The target is MSP8886_02758, a YcgL domain-containing protein from Gammaproteobacteria, and the sequence used may be just one domain of it. The site comprises Ile6 and the stretch from Met46 to Leu49, which lie in strands, along with the loop residues Lys2, His4, Lys24, Thr51 and Glu53 through Ala57.

Target sequence: MKQHLIVEVFRSSKKDGMYLYVEKRVGLKEIPEDLMTRFGSGISAMTMLLTKESKLARANAESVIKDIKEKGFYLQLPPAKEDYLLDLYKTPTEAVY

The starting design, an 84-residue helical minibinder: SPERVYQGRLMVMNLEEVVELIKELQESGEDKEFLADLYDLGLEVAQNIKDKVRELMKEGEIAAGRRLMKRVKALEAEVKRRRQ

Here is the predicted structure of the unmutated complex.
């Protein structure tokens, strides 16, 4: 039973590709104030059932659950495709994740 | 696009897990508050899948979109029936 969470994912209004995962019942109440200022007003992107077997595109489900239980949230940062070294070398396709 | 079809399939799988957990909690009689939340979750996820599927069909993924829409409507009906 403890391996299931109802999670809401919020999208940052200020930084593309930045997301906050929280337990839906709690929402954004436990997010530190300085993080909320940098994150902006969150835009609800989706709600889902999260288990350790869930296949997330850019995150490990067990790590997300652990962070939510320990801190009240999981912060997903944008992908590192903005590294300017990618401008100096031919990059693989977008499947580099 | 094949990537978007795959994402749609993952969303349907998540809804299937929601329905299975609803069944389990109804049988056990435990976690009535969480069960109530699961009904709401199931309906919300179903709506999000429908929106995604409509986008897929506009992109030309007609056959995949029709299959996904049929499945999500069946799962949504199951949630509504189990809620009352």
């Amino acid at each position: 039973m403890k391996q299931h969470l109802i999670v809401e994912v919020f999208r940052s209004s200020k930084k593309d590709g930045m997301y906050l995962y929280v337990e839906k019942r709690v929402g954004l109440k436990e997010i530190p104030e300085d993080l909320m200022t940098r994150f902006g007003s969150g835009i609800s992107a989706m709600t889902m059932l999260l288990t350790k077997e869930s296949k997330l595109a850019r995150a490990n489900a067990e790590s997300v659950i652990k962070d939510i239980k320990e801190k009240g949230f999981y912060l997903q940062l944008p992908p590192a495709k903005e590294d300017y070294l990618l401008d100096l070398y031919k990059t693989p396709t977008e499947a580099v994740y | 696009s094949p990537e978007r079809v795959y994402q749609g399939r993952l969303m349907v799988m998540n809804l299937e897990e929601v329905v299975e957990l609803i069944k389990e909690l109804q049988e056990s009689g435990e976690d009535k508050e969480f069960l109530a939340d699961l009904y709401d979750l199931g309906l919300e996820v179903a709506q999000n899948i429908k929106d995604k599927v409509r986008e897929l069909m506009k992109e030309g993924e007609i056959a995949a979109g029709r299959r996904l829409m049929k499945r999500v409507k069946a799962l949504e009906a199951e949630v509504k029936r189990r809620r009352q």

Every structure and binding verdict here comes from computation, with no experiment behind it. Each mutant is built from and compared with the parent, meaning the best design so far. Mutations are always in the binder, which meets the target mainly through its first two helices.

The first mutant has isoleucine in place of Leu10, which grazes the target's Lys55 from helix 1, and leucine in place of Ala36, a helix 2 residue with no steady target contact. By the model, it is about as likely to bind as the parent, which stays. The pose shifts, and neither new side chain finds a lasting partner.

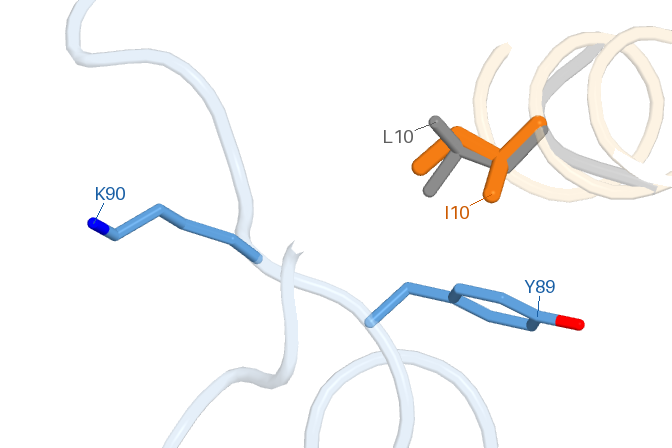
Isoleucine for Leu10 near the target's Tyr89 and Lys90, with the old binder overlaid on the new pose, the old side chain gray, the new one orange and target residues blue. In every panel, a dashed line is a polar contact in that particular model; the text counts only contacts that most of the models share.

Next come lysine in place of Glu17, which brushes the target's Leu49 and Thr51 from helix 1, and leucine in place of Glu30, a loop residue just reaching the target's Met1. The model finds this mutant far less likely to bind and cannot place it with confidence. Losing two acids may be costly beside a lysine-rich site, but neither mutation can be blamed alone.

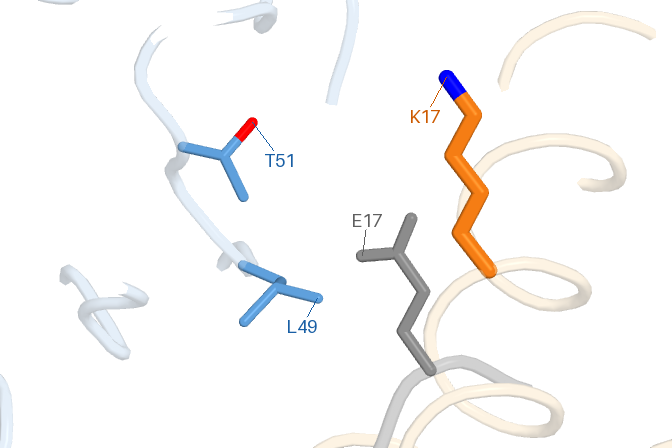
Lysine for Glu17, with the target's Leu49 and Thr51.

Methionine goes in place of Leu21, a helix 1 residue resting against the target's His4 and Leu49. Binding becomes more likely, by the model, and this mutant is the new parent. Met21 keeps both partners, while the binder's Phe34 now reaches Leu49 too. A flexible, unbranched side chain probably settles between these neighbors more easily.

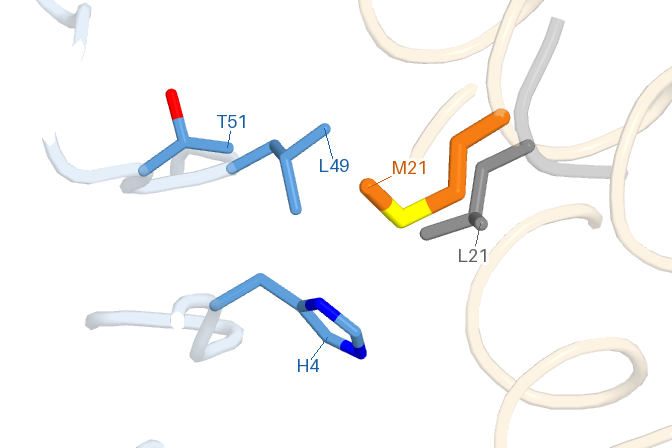
Methionine for Leu21, with the target's His4, Leu49 and Thr51.

On helix 2, alanine in place of Glu33 is paired with glutamine in place of Leu41. The glutamate forms a salt bridge with the target's Arg25, and the leucine lies against the target's Ile6, Thr47, Met48 and Leu49. The pair leaves the design much less likely to bind, by the model, and no reliable pose emerges. A polar amide in the middle of a largely hydrophobic patch is a plausible cause, though the mutations are not tested apart.

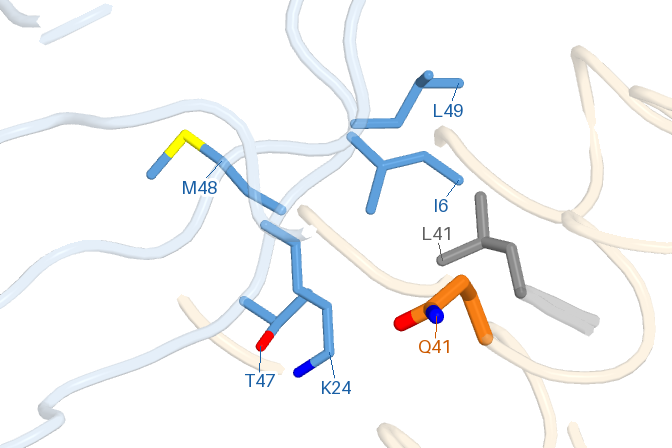
Glutamine for Leu41, with the target's Ile6, Lys24, Thr47, Met48 and Leu49.

Alanine in place of Glu3 alters an early helix 1 position that has no steady hold on the target. The modelled likelihood of binding hardly moves, and the parent stands. Ala3 makes no lasting contact either. The salt bridge from the binder's Glu33 to the target's Arg25 disappears, suggesting that it is dispensable.

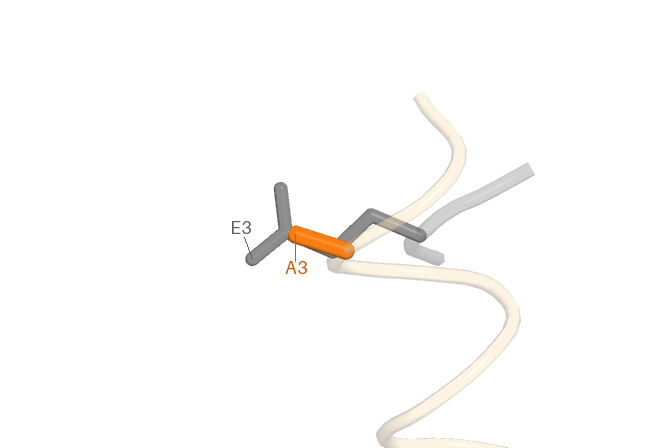
Alanine for Glu3, with no target residue near enough to draw.

Another mutant carries tyrosine in place of Glu44, which, from helix 2, makes a salt bridge with the target's Lys24 and both packs against and hydrogen-bonds to the target's Thr47. It is less likely to bind, by the model. Tyr44 keeps only the packing, and the ring apparently cannot make up for the carboxylate's polar interactions.

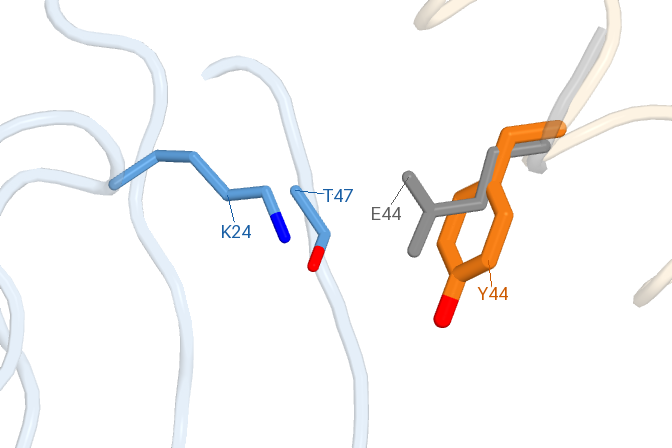
Tyrosine for Glu44, with the target's Lys24 and Thr47.

Phenylalanine in place of Met21, which touches the target's His4 and Leu49, comes with glutamate in place of Asp31, a loop residue salt-bridged to the target's Lys2. The model sees binding as about equally likely, so neither is kept. Phe21 retains only His4, whereas Glu31 keeps the bridge, packs against Lys2 and adds a hydrogen bond to His4. Gains and losses may be cancelling.

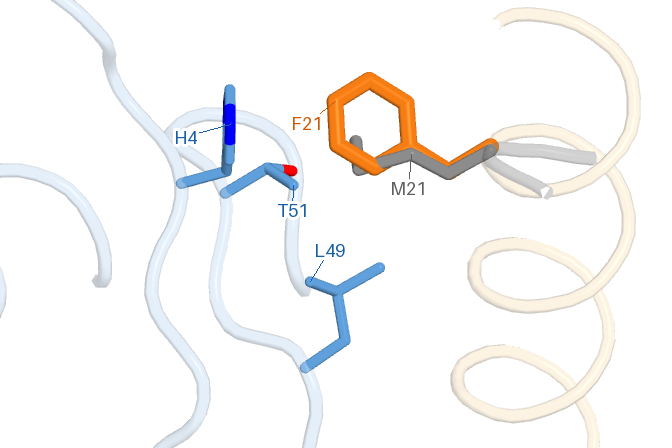
Phenylalanine for Met21, with the target's His4, Leu49 and Thr51.

Isoleucine in place of Val18 adds one carbon where helix 1 leans on the target's Leu49. This mutant is more likely to bind, by the model, and takes over as parent. Ile18 still contacts Leu49, but the helix gains elsewhere: the binder's Met13, Asn14 and Glu17 now engage the target's Lys55, Met48 and Thr51, respectively, although the binder's Glu44 loses its hydrogen bond to Thr47. The extra bulk may seat helix 1 more snugly.

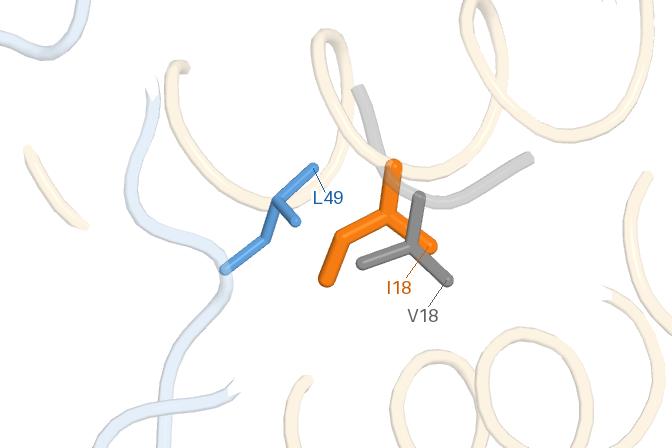
Isoleucine for Val18, with the target's Leu49.

Serine is then tried in place of Glu17, which in this parent hydrogen-bonds to the target's Thr51 and Ser54 and also lies against the latter. By the model, binding is far less likely. The pose moves, Ser17 only skims the target's Leu49, and the binder's Met13 leaves the target's Lys55. Serine seems too short to reach the loop's hydroxyl groups.

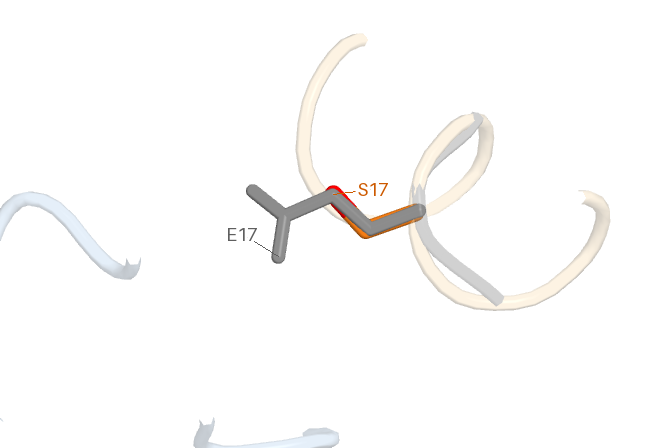
Serine for Glu17, with the old binder overlaid on the new pose and no target residue close enough to draw.

Alanine in place of Val45 trims a helix 2 residue that only lightly meets the target's Thr47. The result is a design much less likely to bind, by the model. Ala45 has no steady target contact, and the recent gains at the binder's Met13, Asn14 and Glu17 vanish. The valine's own contact hardly explains so large a fall; it may instead brace the two helices.

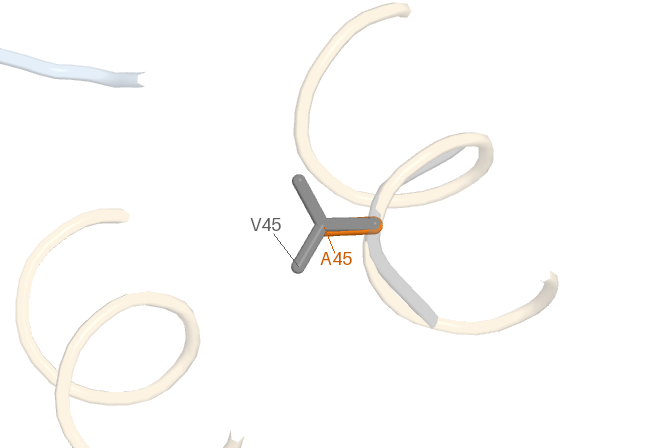
Alanine for Val45, with the old binder overlaid on the new pose and no target residue within drawing range.

Glutamate in place of Asp37 lengthens a helix 2 acid that sits against the target's Ile6. The model rates the mutant less likely to bind. Glu37 keeps Ile6 and forms a salt bridge with the target's Arg25, but the binder's Asp31 and Phe34 lose the target's Lys2 and Leu49, respectively. The new bridge may come at the expense of the surrounding fit.

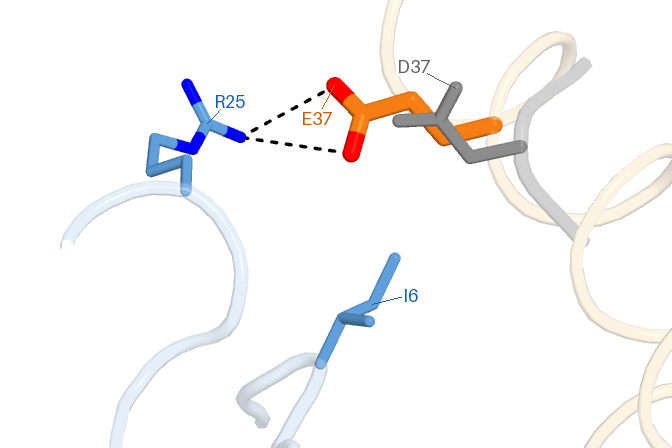
Glutamate for Asp37, with the target's Ile6 and Arg25.

Isoleucine in place of Leu10 returns, this time alone, in a parent where the leucine packs against the target's Lys55 and Ala57. Binding is less likely, by the model. Ile10 holds neither partner, and the binder's Asn14 and Glu17 slip from the target's Met48 and Thr51. Branching close to the backbone probably limits its reach, which would matter little in the starting design, where Leu10 is scarcely engaged.

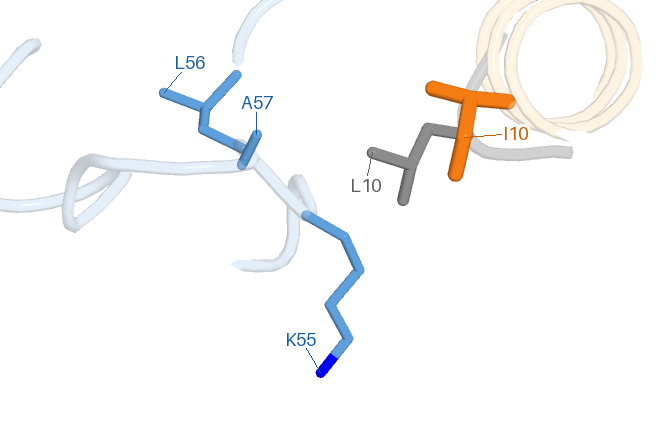
Isoleucine for Leu10, with the target's Lys55, Leu56 and Ala57.

Leucine in place of Met21 restores the original residue against the target's His4 and Leu49, now alongside the binder's Ile18. By the model, this makes binding far less likely. Leu21 has the same partners, yet the binder's Met13 loses the target's Lys55, and Glu17 loses part of its grip on the target's Thr51 and Ser54. The branched side chain may hold helix 1 slightly out of position.

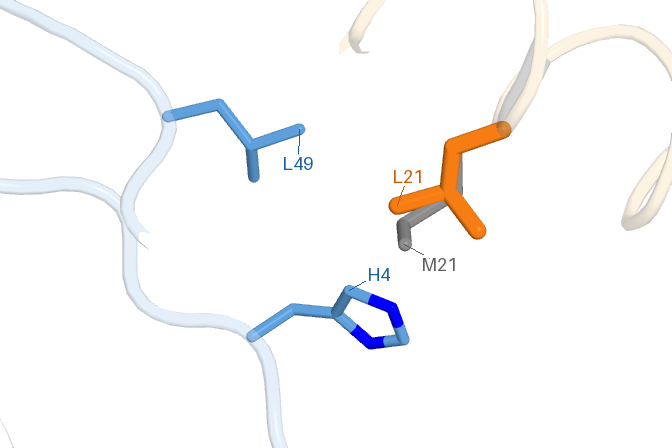
Leucine for Met21, with the target's His4 and Leu49 and the old binder overlaid on the new pose.

Glutamine in place of Met21 presents a polar group of similar length to the same target residues, His4 and Leu49. This mutant is less likely to bind, by the model. Gln21 touches both and even hydrogen-bonds to His4, but the binder's Asp31 and Phe34 let go of the target's Lys2 and Leu49. An amide is presumably a poorer neighbor for leucine than methionine's thioether is.

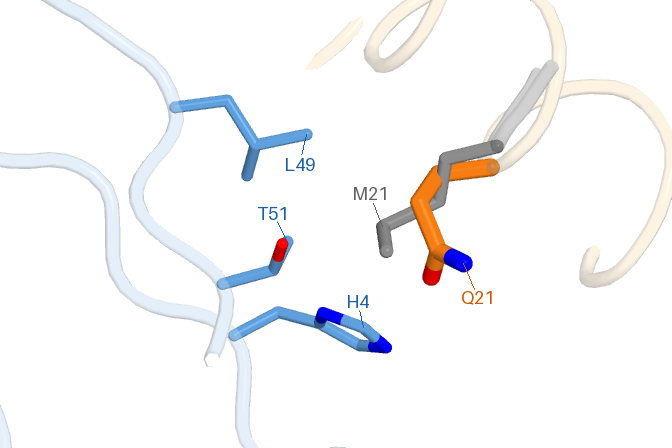
Glutamine for Met21, with the target's His4, Leu49 and Thr51.

Threonine goes in place of Glu17, the hydrogen-bonding partner of the target's Thr51 and Ser54. The modelled likelihood of binding falls steeply. Thr17 merely brushes the target's Leu49, and new packing by the binder's Leu10 and Met11 does not compensate. As with serine, a short hydroxyl side chain appears unable to replace a long acid.

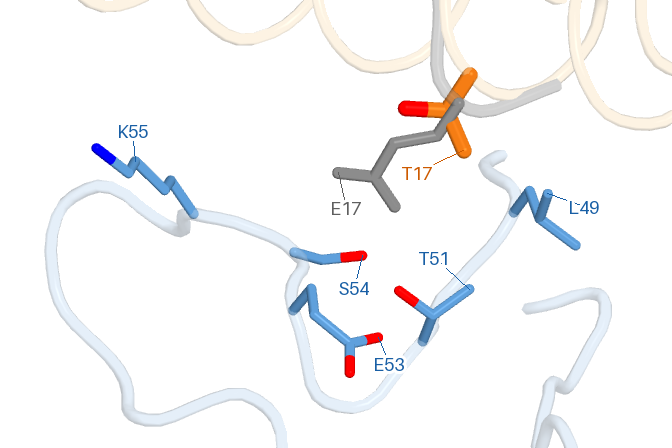
Threonine for Glu17, with the target's Leu49, Thr51, Glu53, Ser54 and Lys55.

Isoleucine in place of Leu10, which contacts the target's Lys55 and Ala57, is combined with glutamate in place of Asp37, which contacts the target's Ile6. Together they are less likely to bind than the parent, by the model. Ile10 keeps only Lys55, Glu37 stays on Ile6 without bridging to Arg25, and the binder's Met21 loses the target's His4. Neither mutation rescues the other.

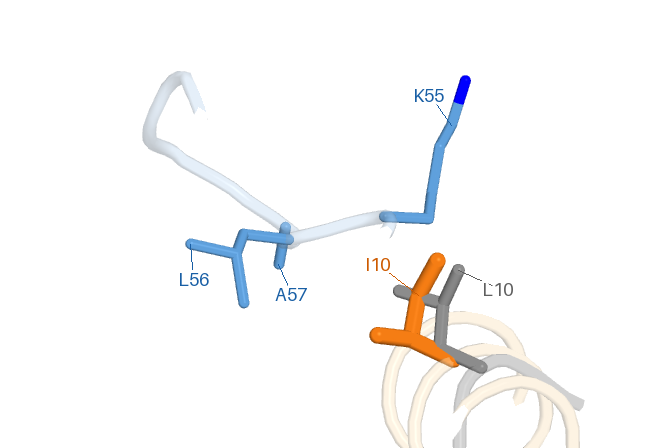
Isoleucine for Leu10 in the double mutant, with the target's Lys55, Leu56 and Ala57.

Leucine in place of Ala36 is paired with glutamine in place of Asn48, at two helix 2 positions lacking steady target contacts. The model judges this mutant more likely to bind, and both mutations are kept. Leu36 still has no partner, while Gln48 packs against the target's Met46 and hydrogen-bonds to the backbone of Thr47. The binder's Glu44 also regains its hold on Thr47. Glutamine's added reach is the likelier explanation, though it is never tested alone.

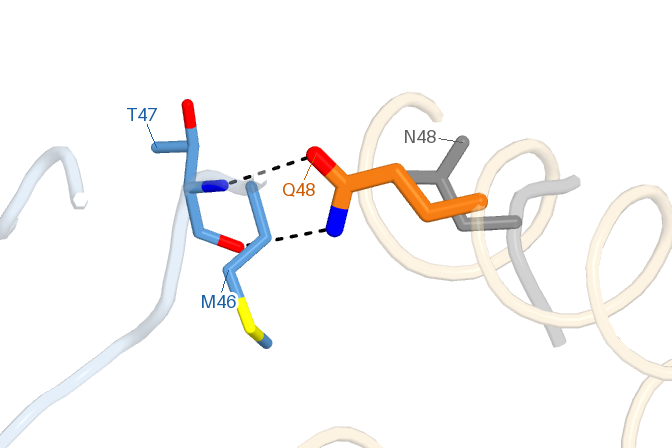
Glutamine for Asn48, with the target's Met46 and Thr47.

That mutant is the best design overall, carrying Ile18, Met21, Leu36 and Gln48. By the model, it is far more likely to bind than the starting design, and its interface is predicted with confidence.

Final sequence: SPERVYQGRLMVMNLEEIVEMIKELQESGEDKEFLLDLYDLGLEVAQQIKDKVRELMKEGEIAAGRRLMKRVKALEAEVKRRRQ

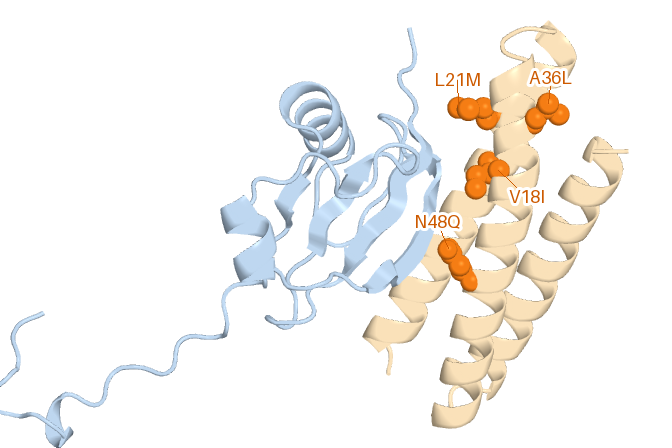
The final complex, with the target pale blue, the binder pale orange and the side chains changed from the start as orange spheres.

The predictions favor a hydrophobic center covering the target's His4, Ile6 and Leu49, supplied by the binder's Ile18, flexible Met21, Phe34 and Leu41, with Val45 retained as probable support. Around it, they favor polar side chains long enough to reach their partners: Glu17 for the target's Thr51 and Ser54, Glu44 for its Lys24 and Thr47, and probably Gln48 for its Thr47 backbone. The binder's Asn14 bonds to the target's Leu49 backbone throughout the comparison of start and finish, while Leu10, Met13 and Glu24 meet the target's Ala57, Lys55 and Lys2, respectively.

On the binder, the predictions argue against short residues at 17, leucine or glutamine at 21, tyrosine at 44, alanine at 45, isoleucine at an engaged position 10 and, less certainly, a polar residue at 41. They also prefer aspartate to glutamate at 37, where an added salt bridge fails to repay the contacts lost around it.